User: What chemical problem does this site pose? The binder is a nanobody, and the target is a DUF1934 domain-containing protein from Apilactobacillus, possibly just one domain of it.

Target: MHRSRNQQIKINLSTQIEQNSESNTFEFEVNGSIVEINDALYIRYNENNNASVPVTIKIPRNSEAIQLTRKAAGTHTKLFFNQGQVIPTKYLTPYGKIDIKVFTSHLEFKDESEKGSLSIDYIISDHHDILGRYKIRLQFAV

Starting nanobody: DVQLVESGGGLVQPGGSLRLSCAASESIFLFYAMAWYRQGPGEQRELVAVISFLGYTNYADSVKGRFTISRDNAKNMVYLLMSNLRPEDTAVYYCNRRGADPWGQGTQVTVSS

Modelled complex:
Amino acid sequence: MHRSRNQQIKINLSTQIEQNSESNTFEFEVNGSIVEINDALYIRYNENNNASVPVTIKIPRNSEAIQLTRKAAGTHTKLFFNQGQVIPTKYLTPYGKIDIKVFTSHLEFKDESEKGSLSIDYIISDHHDILGRYKIRLQFAV
Amino acid sequence: DVQLVESGGGLVQPGGSLRLSCAASESIFLFYAMAWYRQGPGEQRELVAVISFLGYTNYADSVKGRFTISRDNAKNMVYLLMSNLRPEDTAVYYCNRRGADPWGQGTQVTVSS
């Protein structure tokens, strides 16, 4: 028997994308939830400026990779982050699966009961090319 | 290589609406930030709206509140819904991944009374 953390949170998210020497920053505020199940925290929210698109971030308490899952009609993004590692994954499309690699250059998670933050710097590549460089900065508060 | 085909332009009265479409040829395209640009007569091409692969958006101040960019990654489509159109929105509109060359042919939008 274990206690689960299950709280409504306010999320401030900044994402920066660098592709082809151009940089774009996106900032938004959404309502979401944080829940603890066994040895992992789960942060969940929907993207409000599109059709309902659930996003889940699984943050294990051990050294296992952080997992981001985003589901939209016909596509399924699953990204794995672990400091200094290249982690291959598959992106599901209506035309099949696309093999990509995620390299995490910076990863930091802080959880201070009433608030916390997640910082991820990563690179997505395929077999031949870097597809982009990304930064996630997520802050949450009860 | 990814090919992008813009469509949906036309002649519209001030205050009217149009929806532009951008079709992509390959699914790898989904990992790029996509943008709509426009170029009026004798003007430089300008950024209108950007959407990330995760769906986050930004807009030029001149169109904020009137234009909506969206994407349907399952169909490899990017859209620009233009509302409350003004004569100064008259331009050739281009869809492209952020920071990429070359450009497609674009789609003409003409707003006139």
């Amino acid at each position: 028997m274990h206690r689960s953390r299950n709280q409504q949170i306010k999320i401030n998210l900044s994402t920066q994308i660098e592709q082809n020497s151009e940089s774009n920053t996106f900032e938004f505020e959404v309502n979401g939830s944080i829940v603890e199940i066994n040895d992992a925290l789960y942060i969940r929210y929907n993207e409000n400026n599109n059709a309902s698109v659930p996003v889940t971030i699984k943050i294990p308490r051990n050294s296992e990779a952080i997992q981001l899952t985003r589901k939209a009609a016909g596509t399924h993004t699953k990204l794995f982050f672990n400091q200094g590692q290249v982690i291959p994954t598959k992106y599901l499309t209506p035309y099949g699966k696309i093999d990509i690699k995620v390299f995490t250059s910076h990863l930091e998670f802080k959880d201070e009961s009433e608030k916390g933050s997640l910082s991820i710097d990563y690179i997505i590549s395929d077999h031949h090319d870097i597809l982009g460089r990304y930064k996630i900065r997520l802050q949450f508060a009860v | 290589d990814v090919q992008l085909v813009e469509s949906g332009g036309g002649l519209v009265q001030p205050g009217g609406s149009l929806r532009l479409s951008c079709a992509a040829s390959e699914s790898i395209f989904l990992f790029y930030a996509m943008a709509w640009y426009r170029q009026g007569p004798g003007e430089q091409r300008e950024l209108v709206a950007v959407i990330s692969f995760l769906g986050y958006t930004n807009y030029a101040d001149s169109v904020k509140g009137r234009f909506t960019i969206s994407r349907d990654n399952a169909k490899n489509m990017v859209y620009l819904l233009m509302s409350n159109l003004r004569p100064e929105d008259t331009a050739v509109y281009y869809c492209n991944r952020r920071g990429a060359d070359p450009w497609g042919q674009g789609t003409q939008v003409t707003v006139s009374s």

Reply: The site is mostly beta strand, with greasy and aromatic side chains interspersed among polar and charged ones. A binder has to cover the hydrophobic patches without stranding polar groups that give up their water. The structures here are models, so every effect on binding is a prediction, not a measurement.

Numbering is sequential along each chain, not an antibody scheme. Every swap is in the nanobody, and each candidate is compared with the working design, the best so far.

User: What does F31Y in CDR1 do?

Reply: Predicted affinity falls sharply. The original F31 nestles among target Y91, I98, I100 and L131, while its backbone hydrogen-bonds to Q19 and Y134. The variant has no reliable pose, but a plausible inference is that this greasy pocket has no room or partner for a hydroxyl.

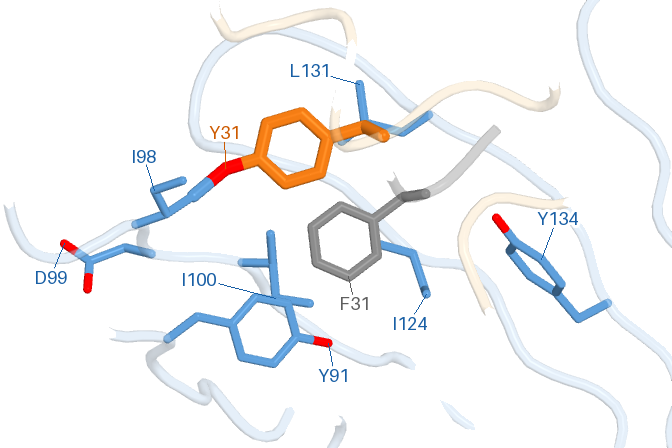
F31Y beside target Y91, I98, I100 and L131, with the old side chain gray, the new one orange and target residues blue. Dashes in these pictures mark polar contacts in a single prediction; a bond that most other predictions lack is treated as absent in the text.

User: How about A33Q in CDR1 with L54D in CDR2?

Reply: The pair underperforms in silico. Both original residues use their backbones for hydrogen bonds, A33 to target Q19 and L54 to target R70. The polar replacements give no dependable model, and neither can be blamed individually.

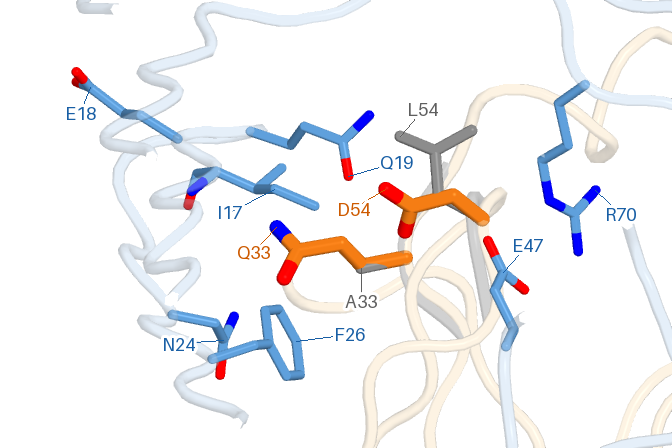
A33Q and L54D laid onto the earlier design's pose, near target I17, Q19, F26 and R70.

User: And Y56R in CDR2?

Reply: It is predicted to weaken binding. Y56 lies across target L13, T15, F26, F28 and E47 and hydrogen-bonds to Y45. Arginine's placement is uncertain. It could in principle pair with E47, but this largely nonpolar patch probably suits a ring better than a charge.

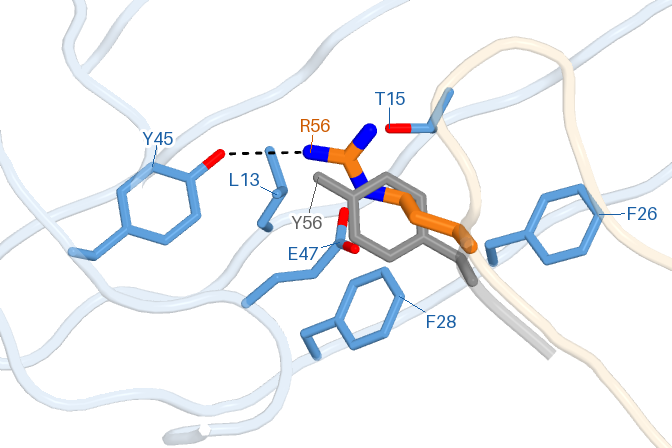
Y56R with target L13, T15, F26, F28, Y45 and E47.

User: What happens with L30I in CDR1 plus A100S in CDR3?

Reply: The predicted effect is negative. L30 rests against target Y91, whereas A100 only grazes target N20. Branching nearer the backbone might spoil the fit at position 30, but the swaps come together and the resulting pose is unreliable.

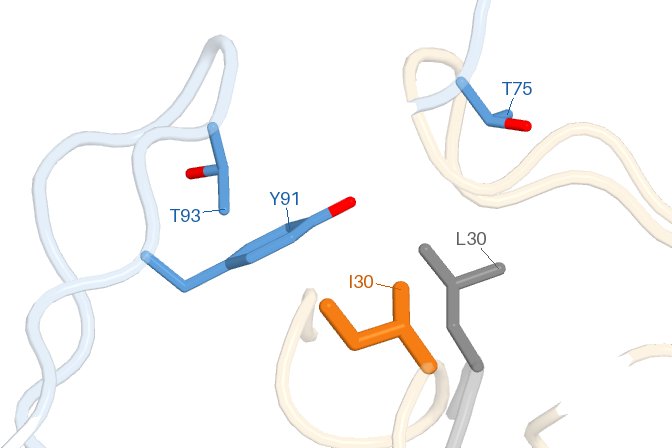
L30I near target T75, Y91 and T93.

User: What about L54R and G55T, both in CDR2?

Reply: Together they are predicted to be damaging. L54's backbone bonds to target R70, and G55 skims target E47 and R70. With no trustworthy pose, two possibilities stay open: the new arginine may repel R70, or threonine may strain a turn that suits glycine.

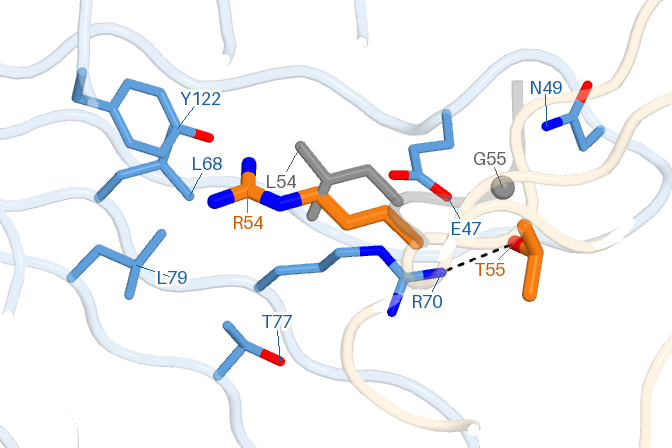
L54R and G55T around target E47, N49 and R70.

User: And G55K alone?

Reply: Predicted affinity falls. G55 hardly meets the target, and lysine yields no convincing pose despite target E47 nearby. Both swaps here remove glycine, so the loop may need its backbone freedom.

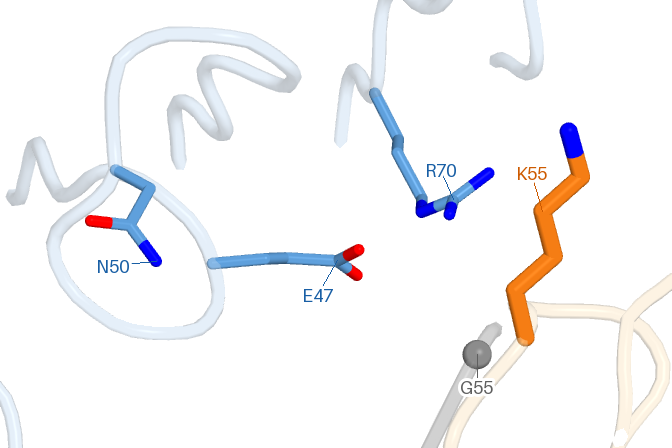
G55K near target E47, N50 and R70.

User: How does N58Y in CDR2 fare?

Reply: It underperforms in silico. N58 hydrogen-bonds to the backbone of target T25 and leans on F26. Tyrosine cannot be placed with confidence, and it is probably too long to reproduce the small amide's bond to that strand.

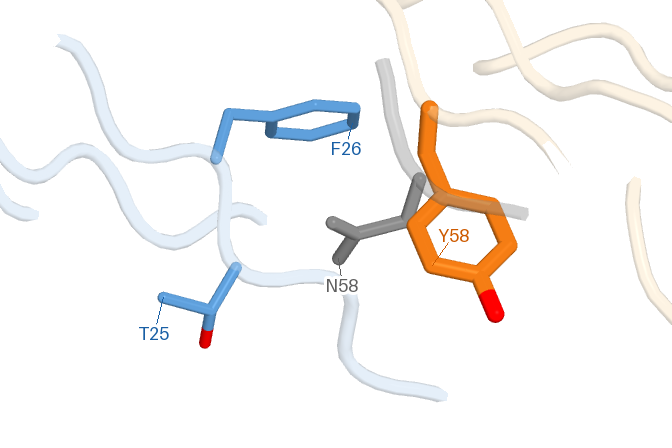
N58Y beside target T25 and F26.

User: What does A33R do?

Reply: This swap is predicted to weaken binding. A33 contributes only its backbone bond to target Q19. The variant's pose is unresolved, though a long, charged side chain may be hard to accommodate near target I17.

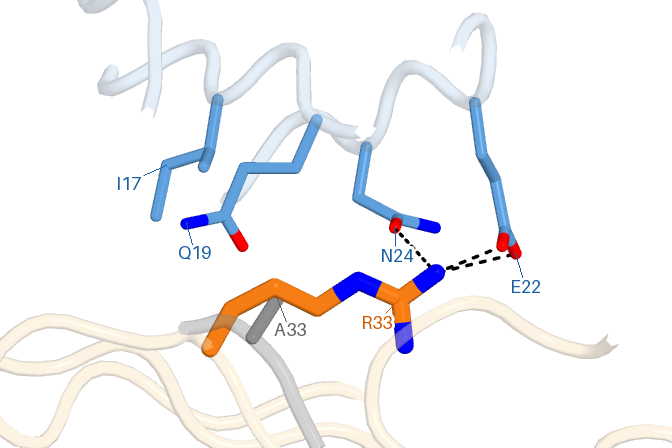
A33R with target I17, Q19, E22 and N24.

User: What does A33I do?

Reply: Predicted affinity rises, and this candidate becomes the working design. Isoleucine keeps the backbone bond to target Q19 and adds contact with I17, N24 and F26. It seems to fill space that alanine leaves empty, burying nonpolar surface without introducing a charge.

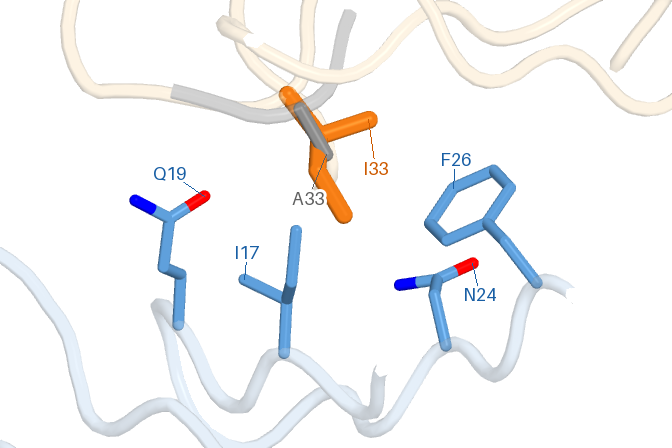
A33I with target I17, Q19, N24 and F26.

User: And N58P?

Reply: The predicted effect is strongly negative. N58's bond to the target T25 backbone is one that proline cannot donate, and proline may also distort the nanobody's own strand. No reliable pose confirms this, but both replacements suggest the amide matters.

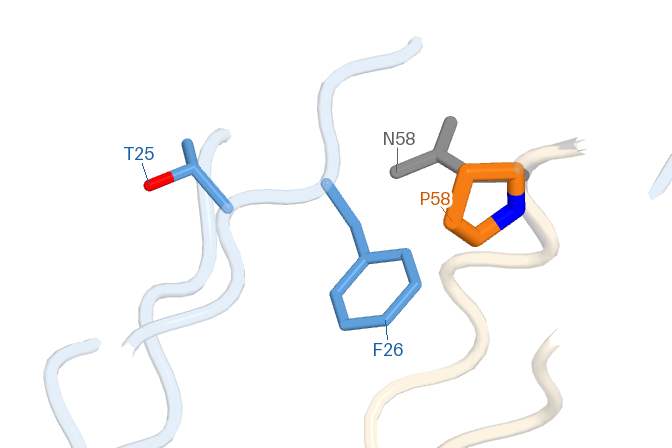
N58P laid onto the earlier design's pose, beside target T25 and F26.

User: What about I33F?

Reply: It is predicted to be severely damaging. I33 fits between target I17, N24 and F26, while phenylalanine gives no credible arrangement. The space probably has a size limit that a rigid ring exceeds.

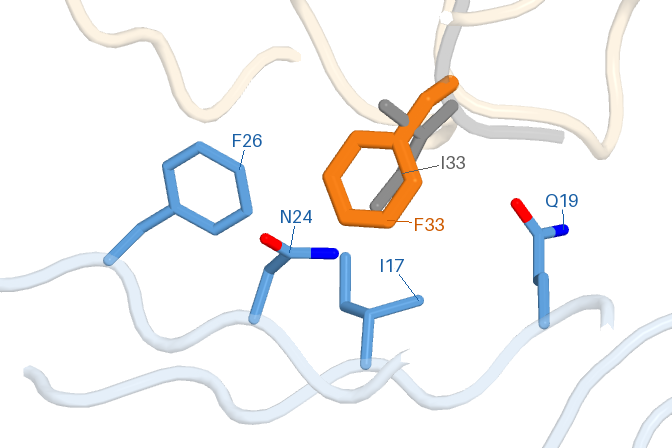
I33F among target I17, Q19, N24 and F26.

User: How does R98N in CDR3 compare?

Reply: Predicted affinity is about unchanged, so the working design keeps arginine. R98 forms a salt bridge with target E22 and a backbone bond to N20. Asparagine gives these up and hydrogen-bonds to target N24, while nanobody S27 gains contact with target Y95. The gains may offset the losses, so the salt bridge looks replaceable.

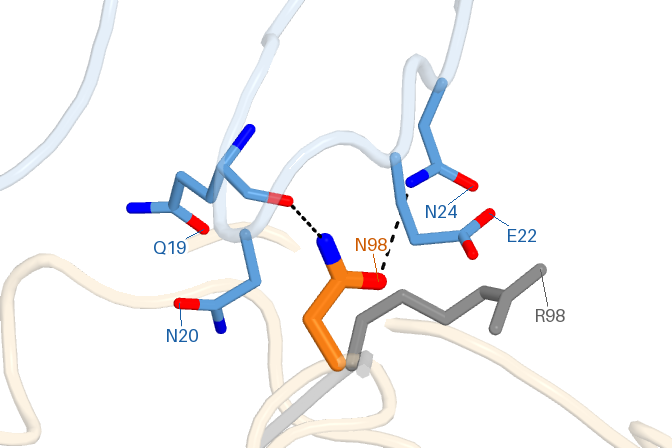
R98N near target Q19, N20, E22 and N24.

User: What about Y32F with I33L in CDR1?

Reply: The pair is predicted to be tolerated, with no clear gain, and is not carried forward. Position 32 goes from resting on target Q19 to merely brushing it. L33 retains isoleucine's contacts and backbone bond and also presses against Q19, suggesting that either medium-sized aliphatic side chain can fit.

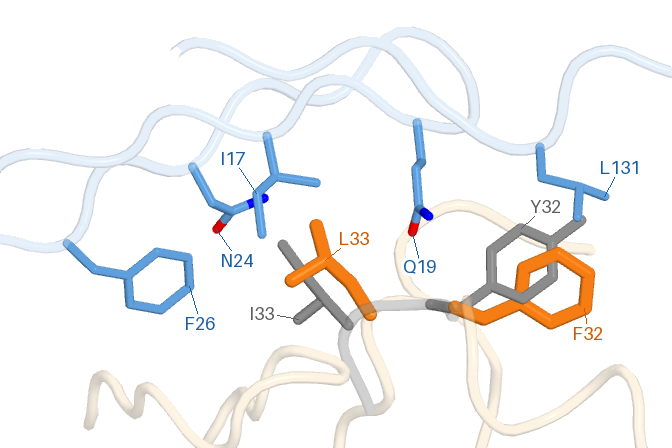
Y32F and I33L with target I17, Q19, N24, F26 and L131.

User: And Y56F?

Reply: The predicted effect is neutral, and tyrosine stays. Phenylalanine still covers target T15, F26 and F28, trading contact with E47 for L13. Taken with the arginine result, this suggests the ring matters more than the hydroxyl.

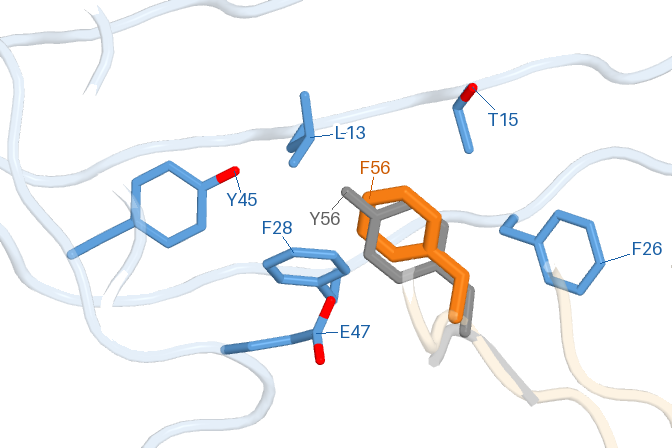
Y56F with target L13, T15, F26, F28 and E47.

User: What does L54E do?

Reply: It outperforms the working design in silico and replaces it. Glutamate loses leucine's close packing with target R70, keeps the backbone bond to it, and adds a hydrogen bond to target Y91. Nanobody F53 now meets Y91 too, and Y56 touches and hydrogen-bonds to R70. Meanwhile, F31 loses its contact with target I100 and its bond to Y134, and Y32 eases off Q19.

The acid plausibly helps by accepting a bond from a tyrosine hydroxyl; no salt bridge to R70 appears. Aspartate may be too short for this, although its earlier pairing with A33Q prevents a fair comparison.

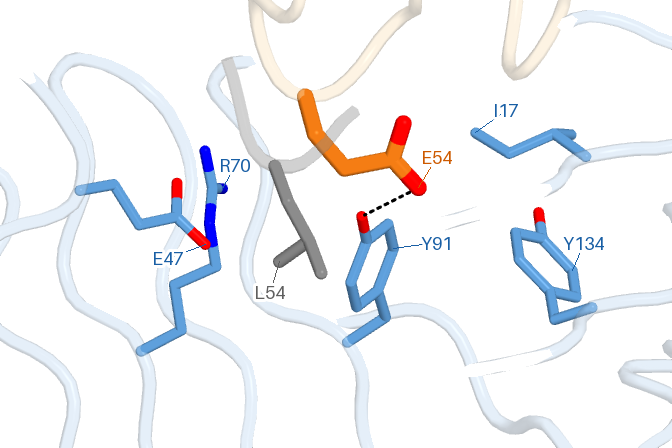
L54E near target E47, R70, Y91 and Y134.

User: How about R97A in CDR3?

Reply: Predicted affinity falls. R97 only brushes target N20, and alanine makes no lasting contact. Farther away, nanobody E54 loses its bond to target Y91, and Y56 loses its hold on R70. R97 may support the binding geometry indirectly, since its own contact explains little.

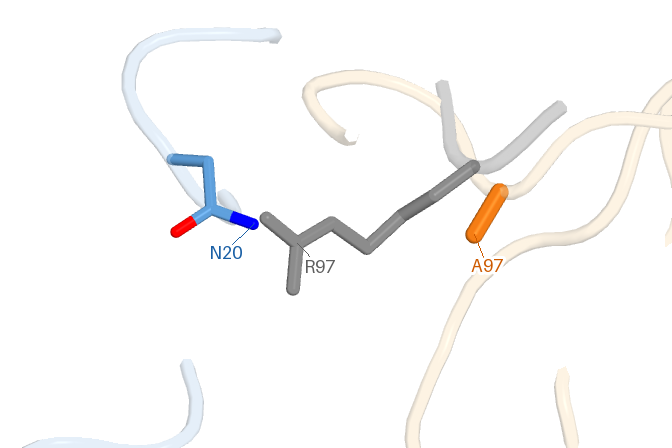
R97A beside target N20.

User: What happens with Y32W plus A100S?

Reply: The combination is predicted to strengthen binding and becomes the working design. As before, position 32 just grazes target Q19 and position 100 target N20, so direct contacts do not explain the gain, and neither swap can take sole credit.

The changes lie elsewhere. Nanobody I33 gains contact with target Q19 but leaves F26, E54 switches its hydrogen bond from Y91 to Y134, R97 settles against N20, and F31 leaves I98. The loops may be seating differently.

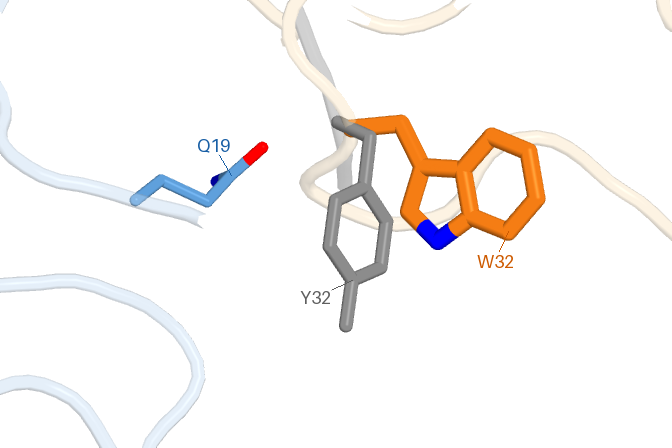
Y32W beside target Q19.

User: And I33A with G99L in CDR3?

Reply: The predicted effect is heavily negative. Alanine keeps the backbone bond to target Q19 but gives up the packing against I17, Q19 and N24. L99 touches target E22 but loses glycine's backbone bond to N20. Nanobody R97 and R98 also lose their hold on N20, and R98 its packing with E22.

New contacts from nanobody F31, W32 and F53 to target I98, Q19 and T75, respectively, evidently do not compensate. Undoing A33I probably costs something and CDR3 looks disturbed, but their shares cannot be separated.

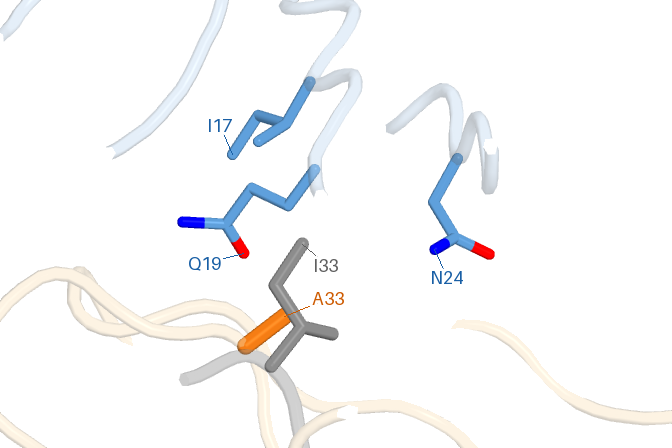
I33A with target I17, Q19 and N24.

User: Which design comes out best overall?

Reply: The one carrying Y32W, A33I, L54E and A100S. It far outperforms the starting nanobody in silico, and its interface is modeled with confidence.

Final nanobody: DVQLVESGGGLVQPGGSLRLSCAASESIFLFWIMAWYRQGPGEQRELVAVISFEGYTNYADSVKGRFTISRDNAKNMVYLLMSNLRPEDTAVYYCNRRGSDPWGQGTQVTVSS

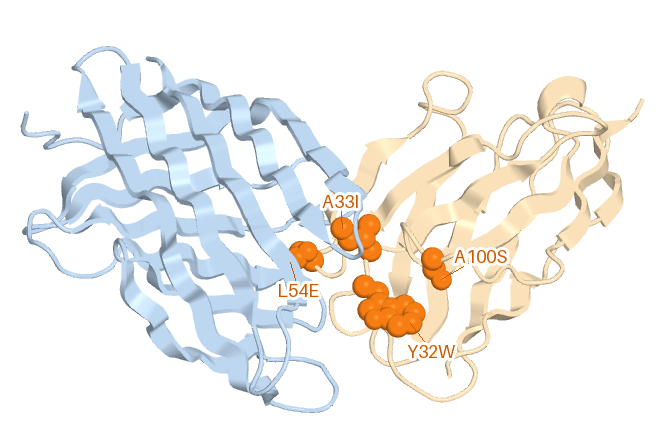
The whole final complex, with the target pale blue, the binder pale orange and side chains that differ from the start as orange spheres.

User: So what does this target want from a binder?

Reply: The predictions favor closely fitted hydrophobic side chains flanked by hydrogen bonds. In CDR1, that means phenylalanine at 31 against target Y91, I100 and L131, and isoleucine or perhaps leucine at 33 against target I17, Q19 and N24. Both positions bond to Q19 through their backbones.

In CDR2, they favor glutamate at 54 within reach of target Y91 or Y134, glycine at 55, an aromatic ring at 56 over target T15, F26 and F28, and asparagine at 58 for the target T25 backbone. In CDR3, they favor keeping R97 and probably G99 beside target N20, while 98 accepts arginine or asparagine. W32 and S100 are supported only as a pair.

The predictions argue against a hydroxyl on the ring at 31, phenylalanine or arginine at 33, lysine at 55, arginine at 56, tyrosine or proline at 58, and trimming 97 to alanine.